# Fitting a minibinder to fatty acid-binding protein 7

A site that mixes greasy side chains with charged groups and exposed backbone poses a chemical problem: a binder has to cover the nonpolar surface without leaving polar groups stripped of water and short of partners. Here that site belonged to a molluscan brain-type fatty acid-binding protein 7, and the binder was a three-helix protein of 69 residues.

Target sequence: MTGLDAFVGSWQEQSKEGFDEMASALGLPADKVELYKAAKTAISYGKDGDGWVINVGLVGVPGGREFKFHVGQPYDSADIDGSPMKSLVNVDNGKLVEQHTNQSLGAEMNIERWIEDGQMHVKTSCSGLSMLSKYAKV

Starting binder: SKEEEELVERFYELIFEFYQRSGGAPFFIFFYIKIKRKLKKAIKKNVKAIREVVEELEKILEEVKKEQQ

Computed backbone of the complex, before any changes:
């Protein structure tokens, strides 16, 4: 595997595991949970010279966010409210291992991504809470 | 009060728009934690404080909409 080659393409979320527990711990009212679960994430990866580009958004929703990065090189970005973020994407045995830090909050999010049975698995962990999403290639 | 309930409902309407525009749950979590803390403090104060949180969200959302055009 040469970096992110297996991830190149467009992916749409098929399932969310652990979302109800994460939403509850974060204080999202129970009557809002199904609205969030119905919103399916779309992710695409592409090569950008010797680096990579990821686009994230929701299926059927305008907007979204684009990030450009090099494996192993920390990069700066901003959260949706403009607050500073630092990110790092590494590859470990074909798995993406990511650290994302919101500097004003002093909090870290860890994301792991891997391909299994033709699906991209994405595990998101923050503050002892985690969820697992599975994506189908489109 | 009725006004407080309407403002809190408006808060969650705005939060979902931020979720949609943030590209989903991972990047949204940090923002949600910060703004939810502000709402909790405002509820303990008064309706004016709650209104100010909602107005802050509306202002940030307008800036996000401009950047995503």
């Amino acid at each position: 595997m040469t970096g992110l080659d297996a991830f190149v393409g467009s992916w749409q979320e098929q399932s969310k595991e652990g979302f109800d527990e994460m939403a509850s711990a974060l204080g999202l009212p129970a009557d809002k949970v199904e609205l969030y679960k119905a919103a399916k994430t779309a992710i695409s990866y592409g090569k950008d010279g010797d680096g990579w580009v990821i686009n994230v958004g929701l299926v059927g929703v305008p907007g979204g966010r684009e990030f450009k990065f090099h494996v192993g090189q920390p990069y700066d970005s901003a959260d949706i409210d403009g607050s500073p973020m630092k990110s790092l994407v590494n590859v470990d045995n074909g798995k993406l291992v990511e650290q994302h830090t919101n500097q004003s909050l002093g909090a870290e999010m860890n994301i792991e991504r891997w391909i299994e049975d033709g699906q991209m698995h994405v595990k998101t962990s923050c503050s002892g809470l985690s969820m697992l999403s599975k994506y189908a290639k489109v | 009060s009725k006004e407080e309930e309407e403002l809190v409902e408006r808060f969650y309407e705005l939060i979902f728009e931020f979720y949609q525009r943030s590209g989903g749950a991972p990047f949204f979590i940090f923002f949600y934690i910060k703004i939810k803390r502000k709402l909790k403090k405002a509820i303990k104060k008064n309706v004016k404080a709650i209104r100010e949180v909602v107005e802050e969200l509306e202002k940030i959302l307008e800036e996000v909409k401009k950047e995503q055009q």

All structures and binding effects below came from computation, not from measurement. Each trial was built on and compared with the reference, the best design up to that point, and its mutations were carried forward only if it improved on that design.

## Trial 1. Q20A/R21E/P26V

In the binder's first helix, Gln20 lay against target Leu58, and Arg21 grazed target Gly64, Arg65 and Ile80. Pro26, in its second helix, met target Met109 and Ile111. Assessed against the target, the variant showed a predicted loss in affinity.

Val26 kept the proline's partners, while Ala20 and Glu21 made only glancing contact. Weaker packing at target Leu58 or the loss of proline's rigidity may have contributed, but the mutations were not separated.

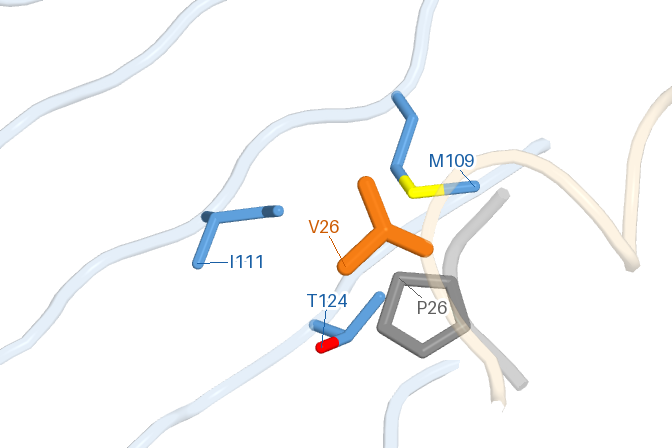
P26V beside target Met109, Ile111 and Thr124, with the old side chain in gray, the new one in orange and target residues in blue. Here and below, any dashes link polar atoms that lie close in one sampled model; the text counts only contacts that most of the models share.

## Trial 2. F31I

Phe31, in the binder's second helix, rested on target Ile80 and Asp81. It seemed that F31I left predicted affinity far lower.

Ile31 still reached target Ile80 but lost Asp81. A branched aliphatic group was probably a poor substitute for a broad, flat ring against this loop, even though both are hydrophobic.

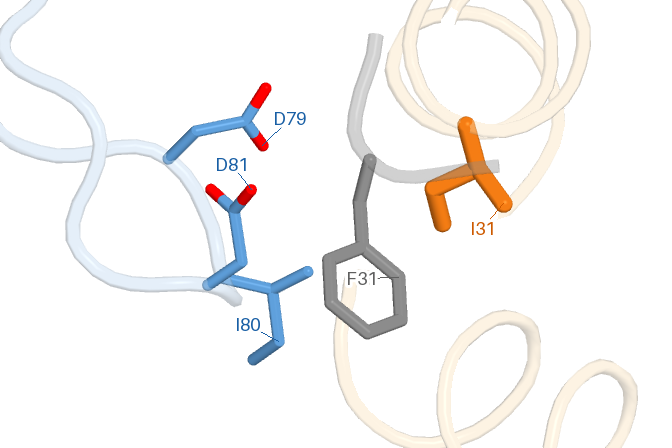
F31I with target Asp79, Ile80 and Asp81.

## Trial 3. Y19F/A25F/K36R

Binder Tyr19 lay against target Tyr36 and Leu58, and Ala25, in the loop after the binder's first helix, had no lasting contact. Binder Lys36 hydrogen-bonded to the backbone of target Gly27. With these mutations present, the binder's modelled hold tightened, and the variant became the reference.

Binder Phe19 added target Ala39 to its partners, and binder Phe25 reached the target's own Phe19. Arg36 lay along target Leu26 and Gly27 and hydrogen-bonded to both backbones. Extra nonpolar burial and arginine's broader hydrogen-bonding group were both plausible causes, though no single mutation could be credited.

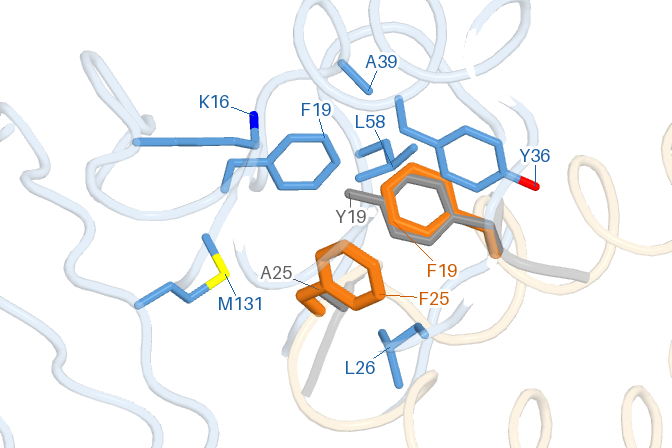
Y19F and A25F among target residues including Phe19, Tyr36, Ala39 and Leu58.

## Trial 4. F18Y/F19A/R36M

Binder Phe18 touched target Ile80, binder Phe19 covered target Tyr36, Ala39 and Leu58, and binder Arg36 held the target backbone at Leu26 and Gly27. For this combination, predicted binding went down sharply.

Tyr18 stayed on target Ile80, but Ala19 only brushed target Leu58, and Met36 made no stable contact. Removing both a packed ring and a hydrogen-bond donor probably accounted for the drop, in unknown shares.

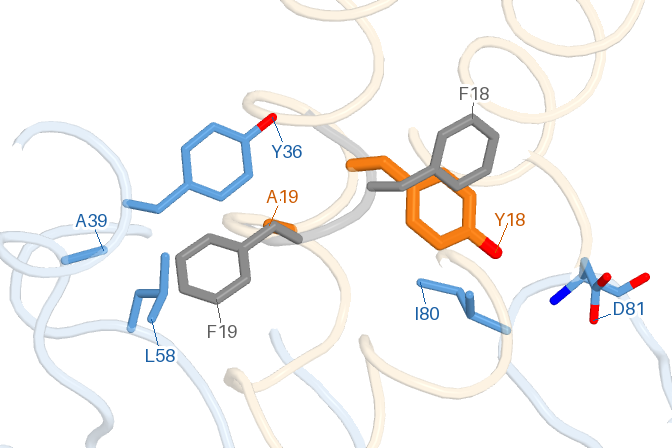
F19A and F18Y with target Tyr36, Ala39, Leu58, Ile80 and Asp81.

## Trial 5. F18L

Phe18, in the binder's first helix, leaned on target Ile80. The binder bearing F18L was predicted to stick about as well as the reference, which was kept.

Leu18 made the same contact, suggesting that an aliphatic side chain could cover this part of target Ile80 about as well as a ring.

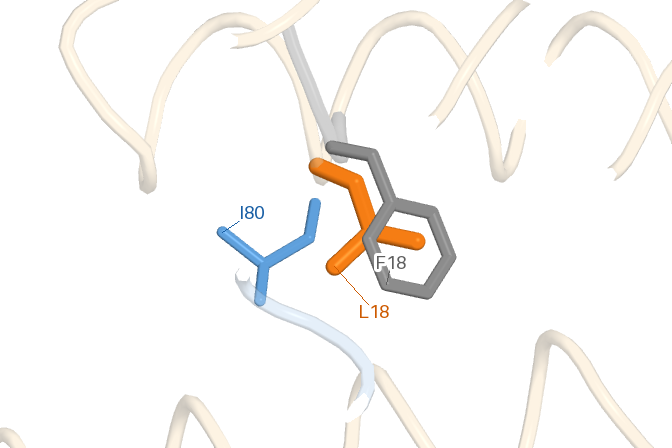
F18L next to target Ile80.

## Trial 6. I15M

Binder Ile15, also in the first helix, only skimmed target Tyr36. The modelled interaction between the target and the I15M variant was essentially unaffected.

Met15 skimmed the same ring. The position was probably too peripheral for an exchange of similarly sized nonpolar groups to matter.

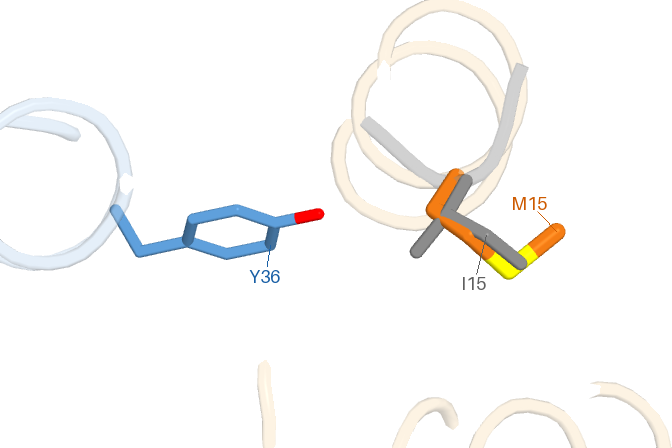
I15M next to target Tyr36.

## Trial 7. I15W/S22V/P26M

Binder Ile15 sat at the edge of target Tyr36, binder Ser22 touched target Ile80, and binder Pro26 nestled against target Met109, Ile111 and Thr124. Against the target, this variant gave a large computed loss in affinity.

Trp15 engaged target Tyr36 more fully, and Val22 kept target Ile80. Met26 traded target Ile111 and Thr124 for His100, while neighbouring binder Phe25 moved from target Phe19 to Met22. A long side chain in place of the compact proline may have unseated the start of the second helix, although the other mutations also added bulk.

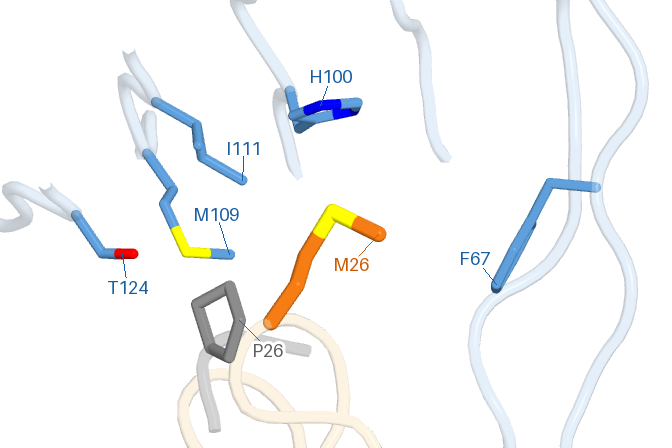
P26M with target Phe67, His100, Met109, Ile111 and Thr124.

## Trial 8. F16Y/F30I/I60V

Binder Phe16 met target Leu35 and Tyr36, with a backbone hydrogen bond to the latter. Binder Phe30 spread over a target patch including Met85, His100, Asn102, Leu105 and Met109, and Ile60, in the binder's third helix, touched target Asp81. The mutations appeared to leave predicted affinity about where it was.

Tyr16 and Val60 preserved the old contacts, whereas Ile30 kept only target Asn102 and Met109. The contacts did not explain why so much lost packing cost so little.

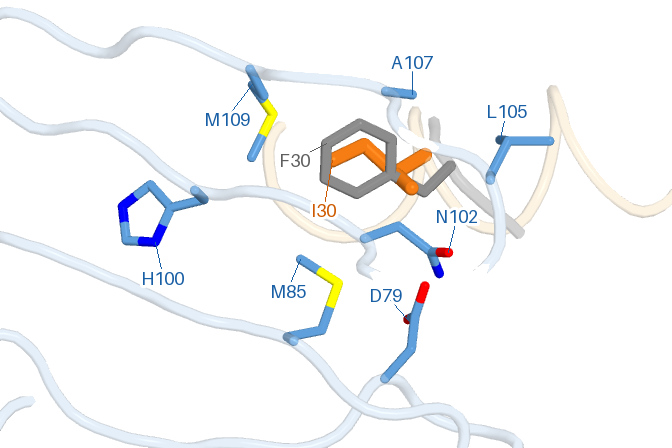
F30I among target residues including Met85, His100, Asn102, Leu105 and Met109.

## Trial 9. Y12V/F18Y/G24F

Binder Tyr12 rested on target Pro29, binder Phe18 touched target Ile80, and Gly24, in the binder's loop, grazed target Leu58. Once these mutations were in place, the binder's predicted grip loosened greatly.

Val12 touched target Pro29 and Lys32, Tyr18 kept target Ile80, and Phe24 reached target Val56 and Ile111. However, binder Glu9 lost its salt bridge to target Lys32, and binder Phe16 its backbone hydrogen bond. Replacing the flexible glycine may have reshaped the loop and shifted the first helix, but this trial did not isolate that effect.

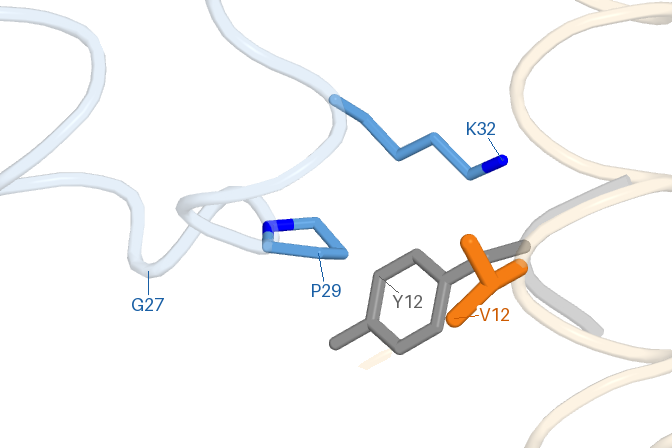
Y12V with target Gly27, Pro29 and Lys32.

## Trial 10. F31V

Binder Phe31 covered Ile80 and Asp81 in a target loop. With F31V, computed binding went down.

Val31 touched both residues and target Asp79 as well, so keeping the partners was not enough. As with isoleucine, the likely drawbacks were the missing aromatic face and branching close to the backbone, which helices tolerate poorly.

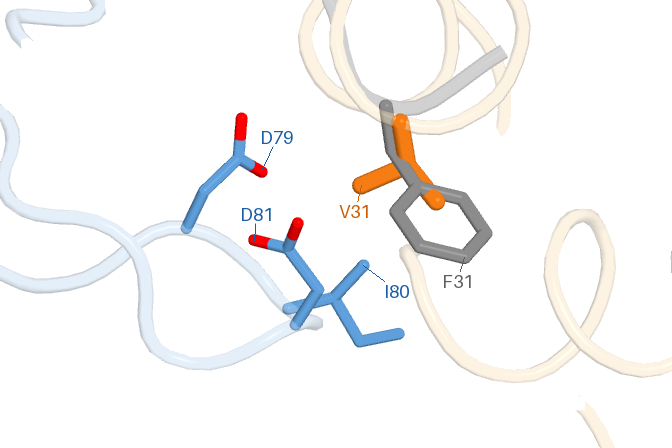
F31V with target Asp79, Ile80 and Asp81.

## Trial 11. I15M/F25A/F27R

Binder Ile15 brushed target Tyr36, while binder Phe25 and Phe27 lay against target Phe19 and Phe67, respectively. The binder bearing these mutations was expected to stick about as well as the reference.

Met15 remained marginal, and Ala25 lost steady contact. Arg27 stretched along target Phe67 and Met85 and hydrogen-bonded to target Ser77, but came near the like charge of target Arg65. Gains and losses may have cancelled, or neither ring may have contributed much.

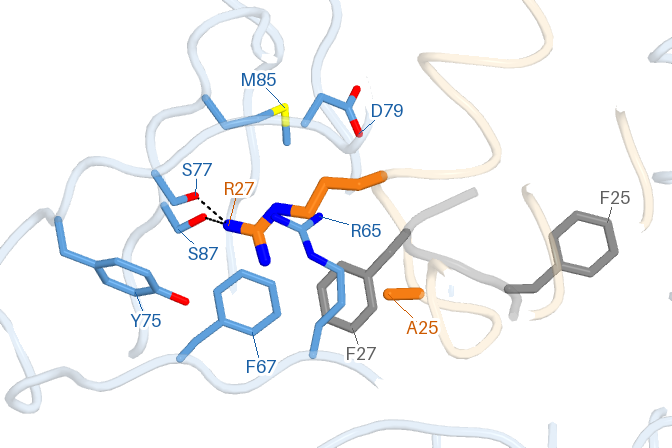
F27R and F25A with target residues including Arg65, Phe67, Ser77 and Met85.

## Trial 12. F25E

Phe25, in the binder's loop, met the ring of target Phe19. The predicted interaction between the target and the F25E variant was largely unchanged.

Glu25 settled against target Met131 instead, and binder Ser22 gained a backbone hydrogen bond to target Arg65. Tolerance of such different chemistry suggested that the ring was dispensable here, and that the gain in trial 3 may have owed more to the other mutations.

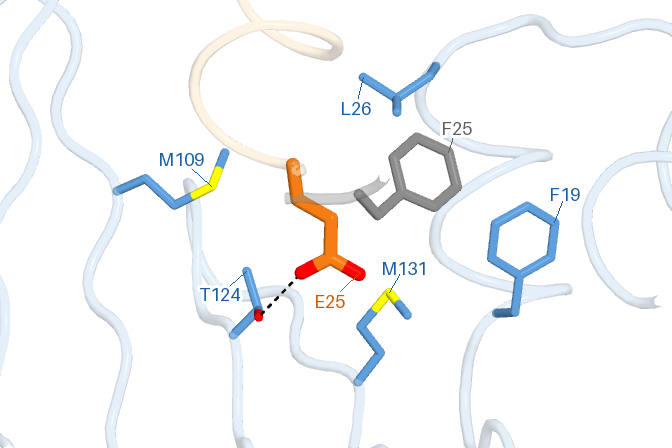
F25E with target Phe19, Leu26, Met109, Thr124 and Met131.

## Trial 13. F16L/R21W/R36I

Binder Phe16 lay on target Leu35 and Tyr36, and binder Arg21 lightly touched target Gly64, Arg65 and Ile80. Binder Arg36 hydrogen-bonded to the backbone of target Leu26 and Gly27. Evaluated against the target, the variant showed a large predicted loss in affinity.

Leu16 kept target Tyr36 but lost Leu35, Trp21 merely grazed target Pro62 and Gly63, and Ile36 hardly reached target Leu26. As in trial 4, a nonpolar side chain at binder position 36 could not donate hydrogen bonds, making it a plausible but unproven cause.

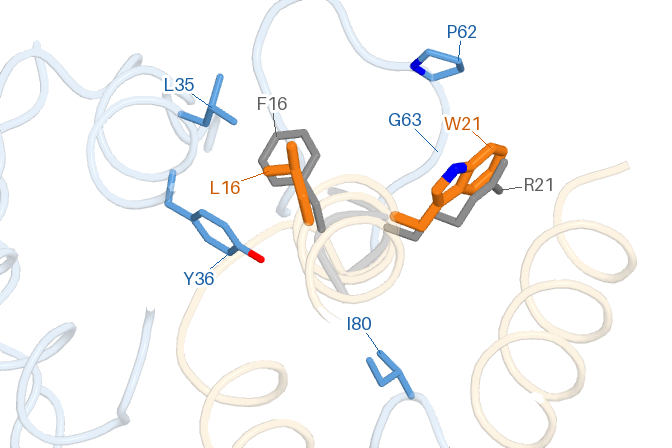
F16L and R21W with target Leu35, Tyr36, Pro62, Gly63 and Ile80.

## Trial 14. Q68M

Gln68, near the end of the binder's third helix, made faint contact with target Gly64. Q68M seemed to leave modelled affinity lower.

Met68 lay against target Gly63, and no lost packing or hydrogen bond explained the result. A polar amide may simply have suited the exposed backbone of this glycine-rich loop better.

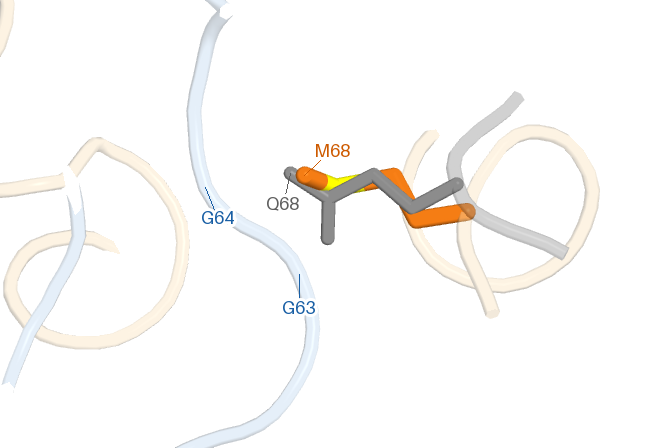
Q68M beside target Gly63 and Gly64.

## Trial 15. G24K

Binder Gly24 sat in the loop between the first two helices, just within reach of target Leu58. With G24K present, the binder's computed hold loosened.

Lys24 extended to target Phe67 but brought its positive charge close to target Arg113, and binder Val64 lost touch with target Ile80. Repulsion may have contributed. Since the variant with uncharged Phe24 had also fared badly, glycine's small size or backbone freedom probably mattered too.

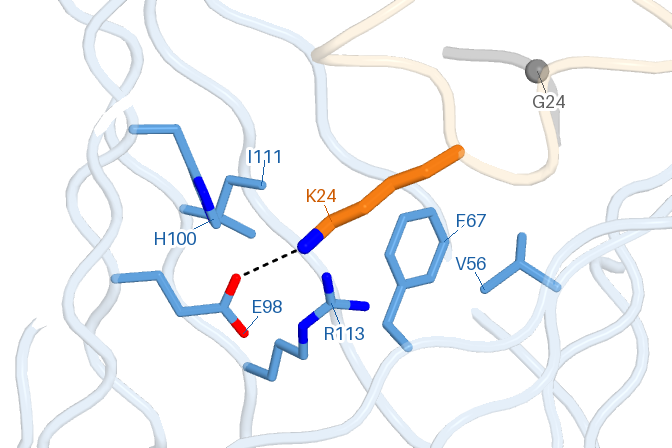
G24K, with the old binder overlaid on the new pose, among target residues including Val56, Phe67, Ile111 and Arg113.

## Trial 16. F27N

Phe27, early in the binder's second helix, rested against target Phe67. For F27N, predicted binding went up, and this variant became the reference.

Asn27 only brushed target Val56, Phe67 and Asp79. Elsewhere, binder Gly23 gained a backbone hydrogen bond to target Thr41, binder Phe25 reached target Met22, and binder Tyr12 reached target Lys32, although some other contacts lapsed. A smaller, polar residue may have suited this partly charged pocket and let the adjoining loop settle. That reading also fitted the absence of a gain in the variant with bulky Arg27.

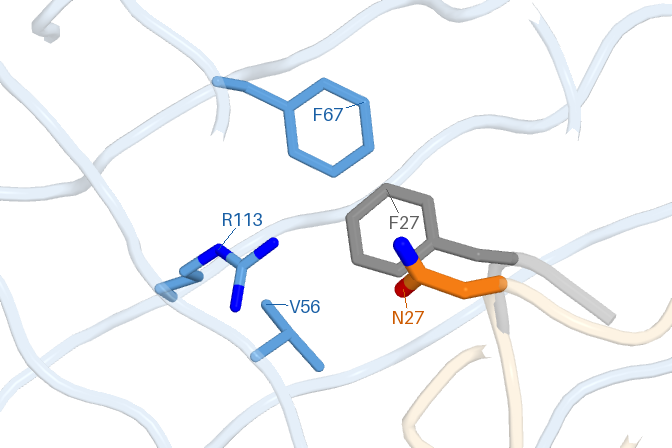
F27N with target Val56, Phe67 and Arg113.

## Trial 17. E13D

Glu13, in the binder's first helix, had no persistent contact with the target. The binder carrying E13D was predicted to stick about as firmly as the reference.

Asp13 made no lasting contact either. Shortening a side chain outside the interface while keeping its charge presumably changed little for the target.

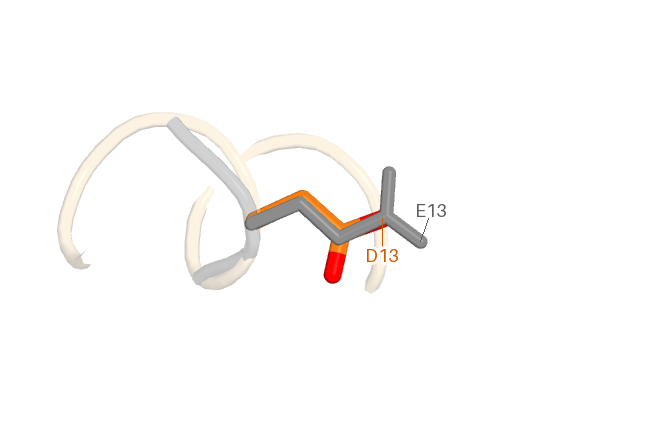
E13D, with no target residue near enough to be drawn.

## Trial 18. F31N

In the reference, binder Phe31 lay over target Ile80 and Asp81 and made a backbone hydrogen bond to target Asp79. The computed interaction between the target and the F31N variant suffered badly.

Asn31 hydrogen-bonded to target Asp79 and touched Asp81 but lost Ile80, and binder Phe28 came away from target Tyr36. A polar contact apparently could not replace the ring's packing, in line with the losses for isoleucine and valine.

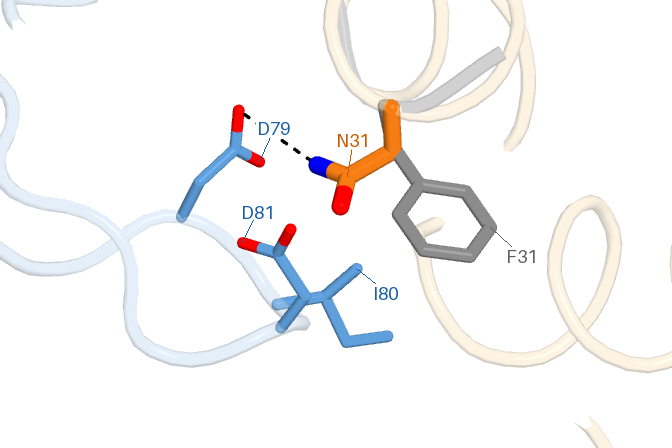
F31N with target Asp79, Ile80 and Asp81.

## Trial 19. F18L/F28Y/I35Y

Binder Phe18 touched target Ile80, binder Phe28 touched target Tyr36, and binder Ile35 had no regular partner. Set against the target, the variant gave a large loss in predicted affinity.

Leu18 now only skimmed target Ile80, Tyr28 switched from target Tyr36 to Ile80, and Tyr35 reached target Asp81. Binder Phe16 and Gly23 lost their backbone hydrogen bonds to the target. Because F18L alone had been neutral in an earlier reference, the tyrosines were the likelier cause, perhaps by crowding this target loop.

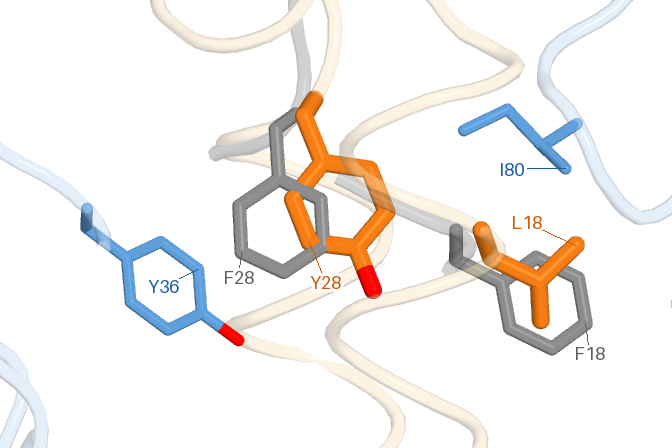
F28Y and F18L with target Tyr36 and Ile80.

## The final design

The best design was the reference from trial 16, carrying Y19F/A25F/F27N/K36R. It was predicted to bind far better than the starting binder, and its interface was modelled with confidence.

Final binder: SKEEEELVERFYELIFEFFQRSGGFPNFIFFYIKIRRKLKKAIKKNVKAIREVVEELEKILEEVKKEQQ

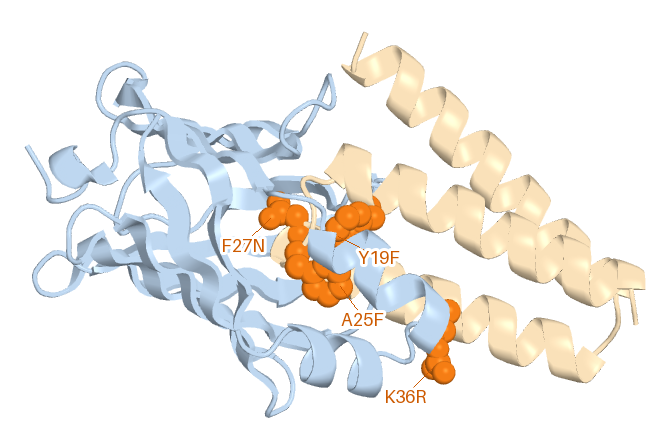
The whole final complex, with the target in pale blue, the binder in pale orange and side chains that differ from the start as orange spheres.

## What the target wanted from a binder

The predictions favored a hydrophobic core bordered by polar contacts. The clearest preference was for binder Phe31 over target Ile80 and Asp81, where isoleucine, valine and asparagine each did worse. Evidence from combined mutations also favored binder Phe19 against target Tyr36, Ala39 and Leu58, compact Pro26 against target Met109 and Ile111, and a hydrogen-bond donor such as Arg36 at the backbone of target Gly27.

Binder Phe16, Phe28, Ile29, Phe30, Tyr32 and Ile33 supplied much of the remaining packing, while binder Glu9 and Lys34 formed salt bridges with target Lys32 and Asp81, respectively. None of these was tested alone. Binder positions 13, 15, 18 and 25 tolerated the single mutations tried.

The predictions also favored glycine at binder position 24, small, polar asparagine over phenylalanine at 27, and glutamine over methionine at 68. They argued against bulk or positive charge at 24 and, less directly, against alanine at 19, larger residues at 26 and nonpolar residues at 36. Added contact alone was a poor guide, since at position 27 the favored side chain touched the target less than the one it replaced.